Minibinder edits against a putative nucleic acid-binding protein

The target was a putative nucleic acid-binding protein from Actinomycetes.

Target sequence: MTIAVLDANVLIPNALCDLLLRLAEEDLLQPRWSPHIMEEMQRHLPSADPQALRRRVNAMNTAFEDAMVIGYDELIVQMTDHPKDRHVLAAAIRADADLIITCNLRDFPAESCDLHGIEVQHPDDFLLDLLEREPAAIHRVILQ

Starting binder sequence: MTEEERLERVAERARERARAEGDPDPAVQALIGIEAAYEFHVEELGEPPSTEFLLRAARRYLAEVRRRQ

The predicted pose of the binder on its target:
């Protein structure tokens, strides 16, 4: 089962976030996120309804009790990917993740991630790979 | 109807669904293609699509979107 760190940019769009969490409910991935990722997500969402944002974050952490990654700050200084996203790669290493799912592949060069056995993938490609490997589960998720 | 015609009809539906959402932010484009393929098959052919057709339709639509970006 794939342990995947979800970058903030895949958590911000409601439809994309909902899809990824439904896939996680089907055991198609084990999601991981971090305090830095949640802070970044919150900065990019409208603050017009901060109660709704808090409810979203609380629901995610309640549904996925093991998703929150901490204790990676010392790893950040060792990362060689784009400085703004080093916390994501550090969290992935700390979580022993297989994959980072992000819309921004350019910030995670293969040379920075391959040393740690971590792949980086766009959510569209992740979904199509799952459709090929686990068609019955994808049909269930799509038809919900 | 040929498979190529079905794939083009699905791509047309996917473009319509994308416009109807009205949101300029990135969505999972593969999902839009999959949903369009399902809708087309059920409405026009009276049966769900095969996994193979879903993959071909979604990949075709995603490739189209990526060429325009």
């Amino acid at each position: 089962m794939t342990i995947a760190v979800l970058d903030a940019n895949v958590l911000i769009p409601n439809a994309l976030c909902d899809l990824l969490l439904r896939l996680a409910e089907e055991d198609l991935l084990q999601p991981r996120w971090s305090p830095h990722i949640m802070e970044e997500m919150q900065r990019h969402l409208p603050s017009a309804d901060p109660q709704a944002l808090r409810r979203r974050v609380n629901a995610m952490n309640t549904a996925f009790e093991d998703a929150m990654v901490i204790g990676y700050d010392e790893l950040i200084v060792q990362m060689t990917d784009h400085p703004k996203d080093r916390h994501v790669l550090a969290a992935a290493i700390r979580a022993d993740a297989d994959l980072i799912i992000t819309c921004n592949l350019r910030d995670f060069p293969a040379e920075s991630c391959d040393l740690h056995g971590i792949e980086v993938q766009h959510p569209d490609d992740f979904l199509l790979d799952l459709l090929e490997r686990e068609p019955a589960a994808i049909h269930r998720v799509i038809l919900q | 109807m040929t498979e190529e015609e079905r794939l083009e009809r699905v791509a047309e539906r996917a473009r319509e669904r994308a416009r109807a959402e009205g949101d300029p932010d990135p969505a999972v484009q593969a999902l839009i293609g999959i949903e369009a393929a399902y809708e087309f098959h059920v409405e026009e052919l009276g049966e769900p699509p095969s996994t193979e057709f879903l993959l071909r339709a979604a990949r075709r639509y995603l490739a189209e979107v990526r060429r325009r970006q």

All structures and effects on binding described here were computed with a model, and none was measured.

The first step was T51Y, and in this variant predicted recognition of the target was far poorer than in the starting design, which remained the baseline. In the binder's helix 3, T51 had rested against target L131 and P135 and hydrogen-bonded to target H139. With tyrosine, the model could not place the binder reliably. The ring was probably too large for a spot that suited a short hydroxyl side chain.

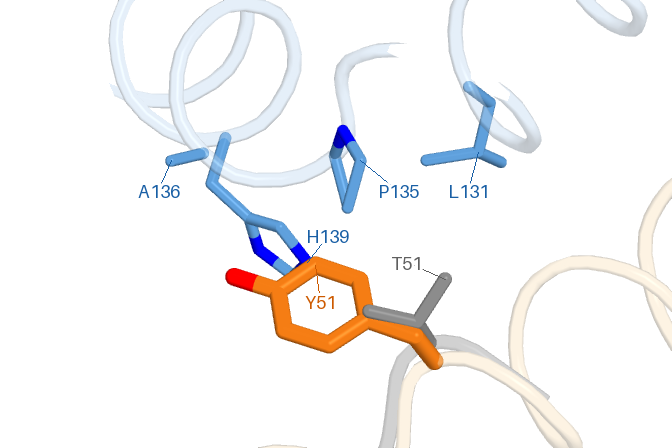
T51Y laid onto the earlier pose near target L131, P135 and H139, with the old side chain in gray, the new one in orange and target residues in blue. Throughout, dashed lines are the polar contacts of just the one model drawn; the text counts only contacts that most of the models share.

For predicted binding to the target, E35D in helix 2 was very harmful. Binder E35 had made no consistent contact with the target, yet shortening it by one methylene left the bound position uncertain. The contacts did not explain this, although aspartate's weaker tendency to form helices may have contributed.

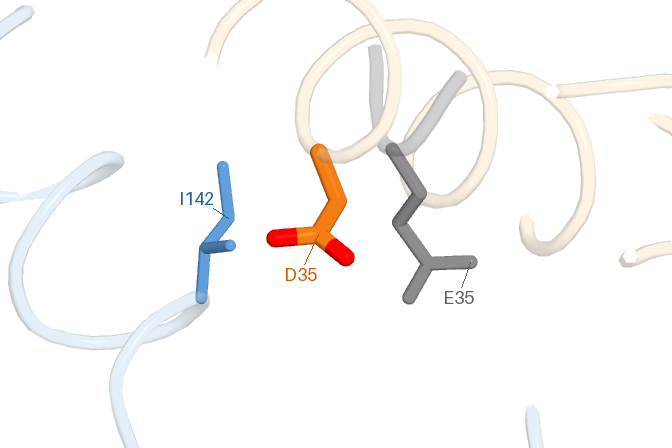
E35D, shown with target I142.

Modeling suggested that, upon L62E, the binder lost much of its affinity for the target. L62, in binder helix 3, had leaned on target D124, and the glutamate variant had no dependable docking arrangement. A negative charge so close to target D124 and D125 would be expected to repel both.

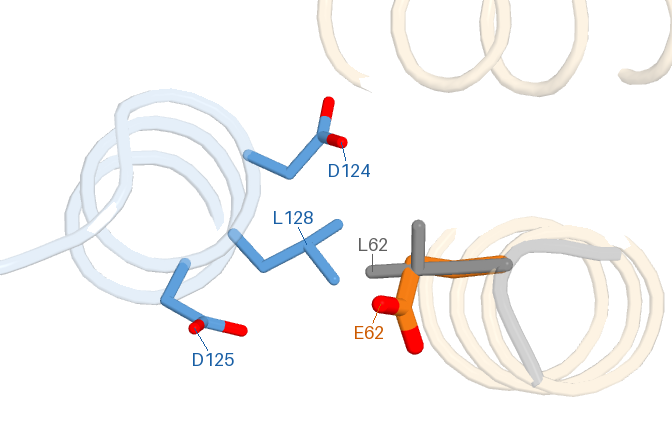
L62E laid onto the earlier pose, with target D124, D125 and L128.

The next edit, D23L, was classified as affinity-enhancing in the prediction. Position 23 lay in a binder loop, where neither aspartate nor leucine made lasting contact with the target. Elsewhere, binder I34 lost its packing against target I142. The contacts offered no reason for the gain, which may have come from an effect on the loop or from removing a negative charge. D23L was carried forward as the new baseline.

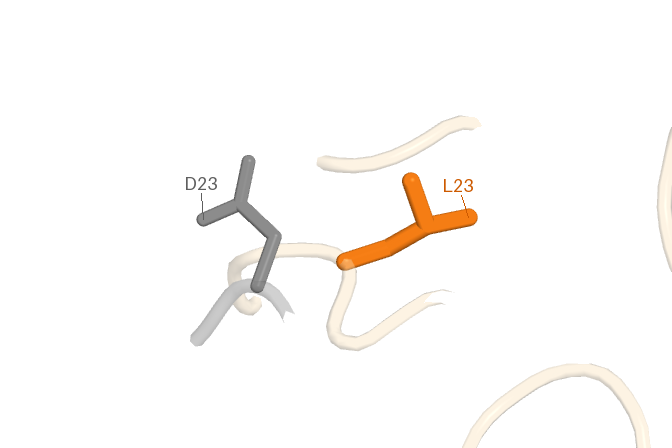
D23L, with no target residue near enough to be drawn.

On this baseline, A30L sharply lowered predicted binding. A30, early in binder helix 2, had hydrogen-bonded through its backbone to target D124 and nestled against target D124 and L128. Leucine kept those contacts and added target L127. Around it, binder L31 traded target I142 for L19, binder I34 traded target L143 for I142, and binder Y38 gained a hydrogen bond to target H139. The added contacts did not translate into a better fit, perhaps because the larger side chain changed how the helix was seated.

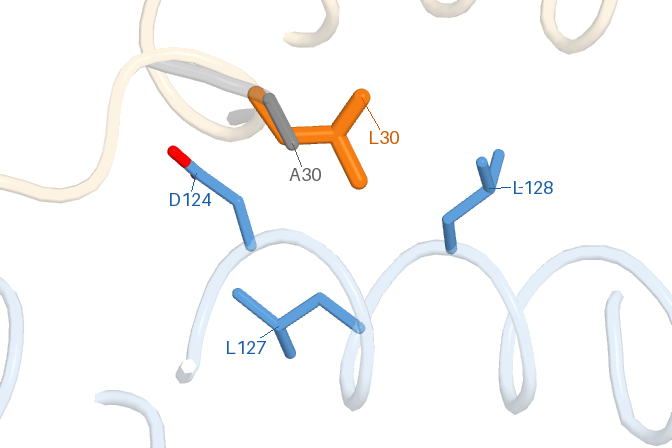
A30L, shown with target D124, L127 and L128.

As a result of R66L, computed affinity decreased greatly. R66, near the end of binder helix 3, had formed a salt bridge with target D125. Leucine could not supply that charge pairing, and the model found no convincing placement for the variant. The bridge appeared to be an important anchor.

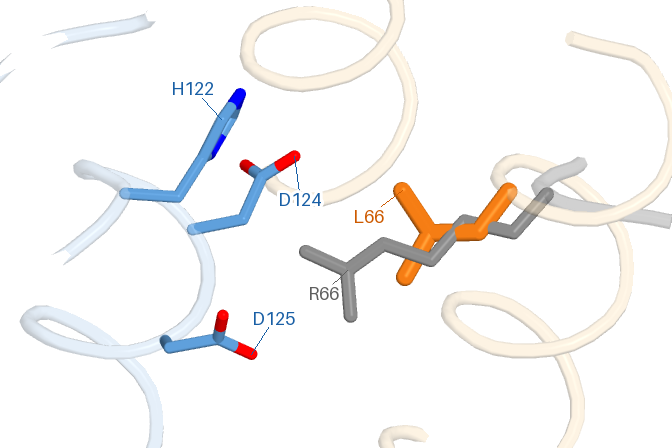
R66L laid onto the earlier pose, with target H122, D124 and D125.

In the R66K variant, modeled recognition of the target was much poorer. Lysine preserved the positive charge but only grazed target D125, where arginine had made a salt bridge. Taken with the leucine result, this suggested that the position needed the longer reach or the broad, hydrogen-bonding guanidinium group of arginine as well as its charge.

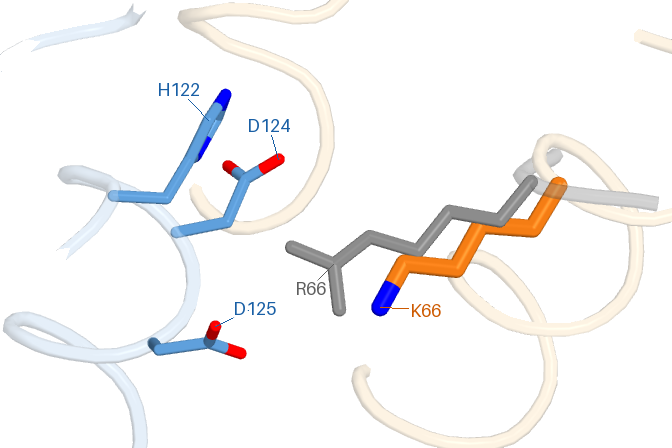
R66K, shown with target H122, D124 and D125.

For binding to the target, I34Q was predicted to be severely harmful. In the baseline, I34 of binder helix 2 sat among four target leucines, L127, L128, L131 and L143. The glutamine variant gave no trustworthy complex. Burying a polar amide in this hydrophobic patch would likely cost its hydrogen bonds to water and return little.

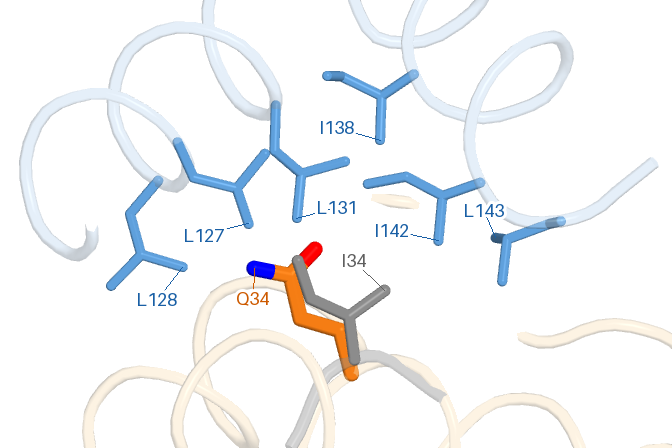
I34Q laid onto the earlier pose, with target L127, L128, L131, I142 and L143.

Modeling suggested that, upon A30N, the binder lost a great deal of affinity. Alanine had fitted against target D124 and L128, with its backbone bonded to D124, whereas the asparagine variant could not be positioned with any certainty. Both a polar and a nonpolar replacement had now done poorly, pointing to size as the shared problem.

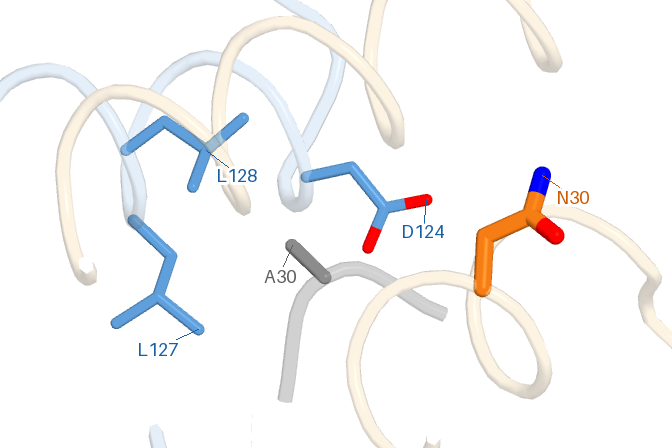
A30N laid onto the earlier pose, with target D124, L127 and L128.

The prediction classed A58R as strongly affinity-reducing. A58, in binder helix 3, had only brushed target L128, and with arginine the binding arrangement became doubtful. A light contact evidently did not guarantee spare room, and a long, charged side chain was probably hard to accommodate beside the target's leucines.

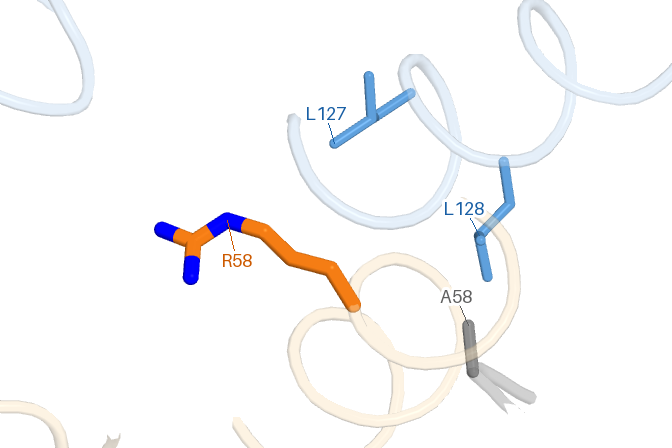
A58R laid onto the earlier pose, with target L127 and L128.

In the next step, A30H lowered computed binding by a wide margin. The binder adopted a different pose, in which histidine had no stable target contact. Alanine's backbone hydrogen bond to target D124 and its packing against target D124 and L128 were gone. This was again consistent with a site too tight for a larger side chain.

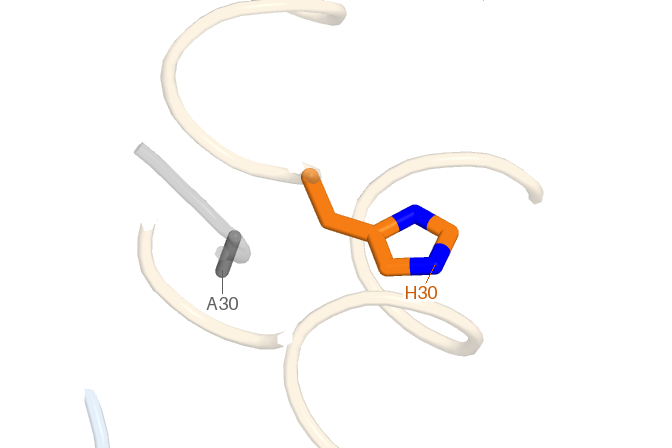
A30H, with the old binder laid onto the new pose and no target residue near enough to be drawn.

As a result of L31R, predicted affinity increased. L31, in binder helix 2, had packed against target I142, while arginine made only glancing contact with target L19, L127 and I142. Its neighbors gained packing, however: binder A30 reached target L127, and binder I34 and E35 both reached target I142. The benefit may therefore have come from a better seating of the helix more than from arginine's own contacts. The baseline became D23L+L31R.

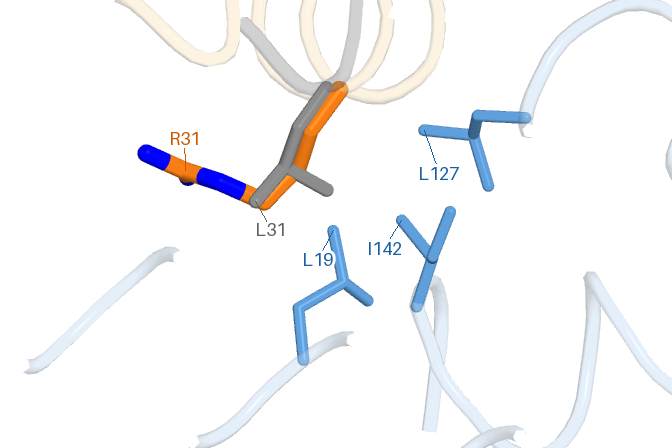
L31R, shown with target L19, L127 and I142.

A30L was then tried on the D23L+L31R baseline, and in this variant predicted recognition of the target was far poorer. Leucine touched target D124, L127 and L128 just as alanine had, but the backbone hydrogen bond to D124 disappeared. Binder I34 also lost target L127 and L143, while binder R59 picked up target L128. In both backgrounds, extra bulk at position 30 seemed to disturb the packing of I34 one helical turn away.

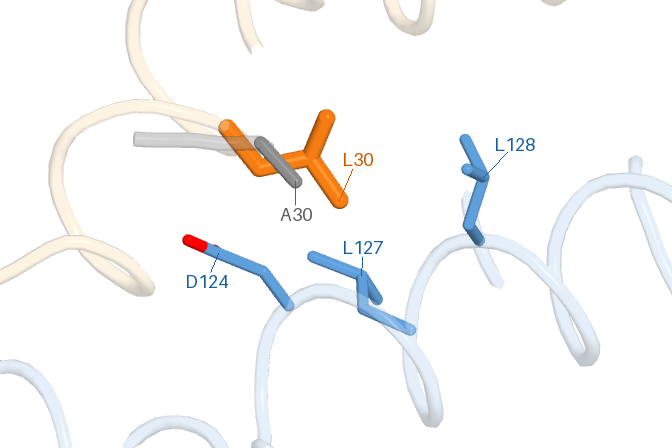
A30L, shown with target D124, L127 and L128.

For modeled binding to the target, F40R was highly detrimental. Neither residue at this position in binder helix 2 had a persistent target contact, but the pose shifted. Direct contacts did not account for the loss. One possibility was that phenylalanine supported the binder's own fold in a way that a charged side chain could not.

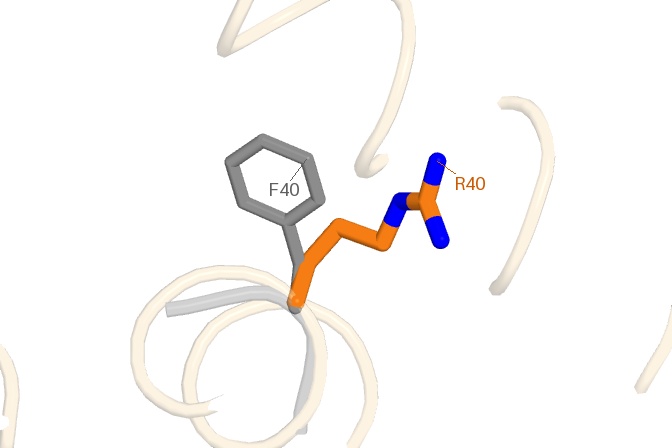
F40R, with the old binder laid onto the new pose and no target residue near enough to be drawn.

Modeling suggested that, upon Q29G, the binder retained roughly the same affinity for the target. Q29, at the start of binder helix 2, had hydrogen-bonded to target D124 through its backbone, and glycine did the same. The glutamine side chain thus appeared dispensable. The edit was not carried forward.

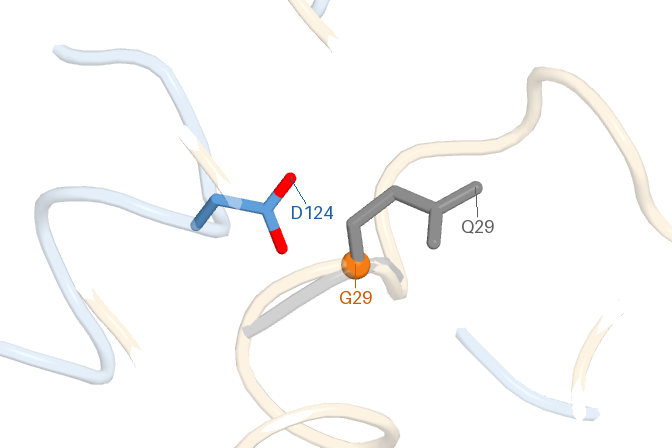
Q29G, shown with target D124.

In the following step, L62R lowered predicted binding. Arginine kept leucine's contact with target D124, added packing against target L128 and formed a salt bridge with target D125, so the contacts alone did not explain the decline. The loss was smaller than with glutamate, as might be expected beside two aspartates. Either charge may have been costly to bury here, and arginine may also have competed with binder R66 for target D125.

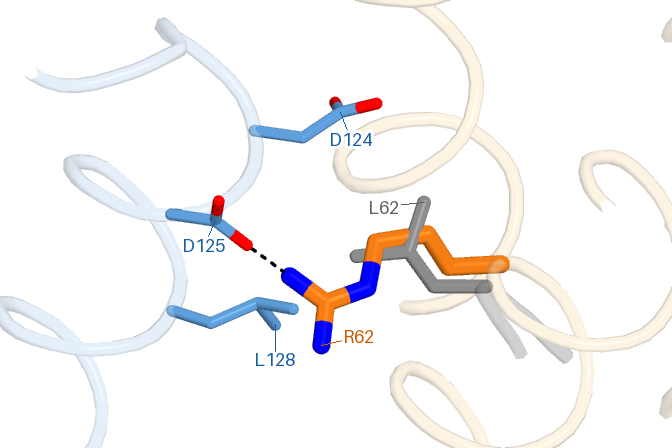
L62R, shown with target D124, D125 and L128.

The best design overall was D23L+L31R. It was predicted to bind far better than the starting design, and its interface was modeled with confidence.

Final binder sequence: MTEEERLERVAERARERARAEGLPDPAVQARIGIEAAYEFHVEELGEPPSTEFLLRAARRYLAEVRRRQ

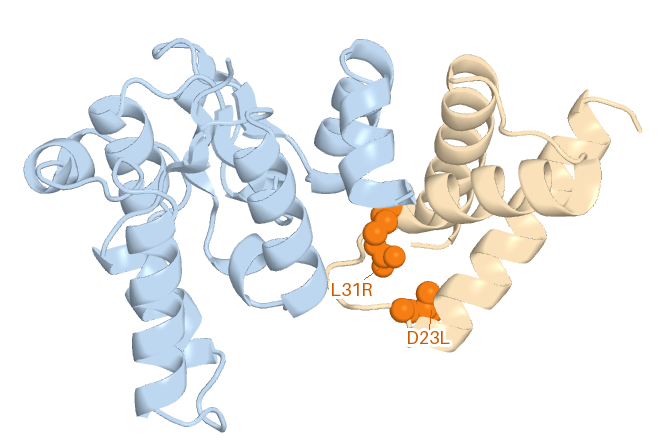
The whole final complex, with the target in pale blue, the binder in pale orange and the side chains of binder L23 and R31 as orange spheres.

Taken together, the predictions favored a binder that covered the target's hydrophobic helical surface and paired with the acidic residues beside it. In binder helix 2, this meant a small alanine at position 30, backbone hydrogen bonds from positions 29 and 30 to target D124, and a hydrophobic I34 against target L127, L131, I142 and L143. In helix 3, it meant a compact T51 by target P135, an uncharged L62 by target D124, and arginine at position 66 for target D125. Several positions that were never edited completed the modeled interface: binder P26 met target P13, binder V28 met target L16 and L19, binder Y38 met target H139 and L143, binder L54 and L55 covered target L131, and binder R59 formed a salt bridge with target E132.

The predictions also favored leucine at binder position 23, arginine at 31, and keeping E35 and F40, although these made little or no direct contact. They disfavored larger side chains at 30, 51 and 58, a polar one at 34, either charge at 62, and replacing R66, even with lysine.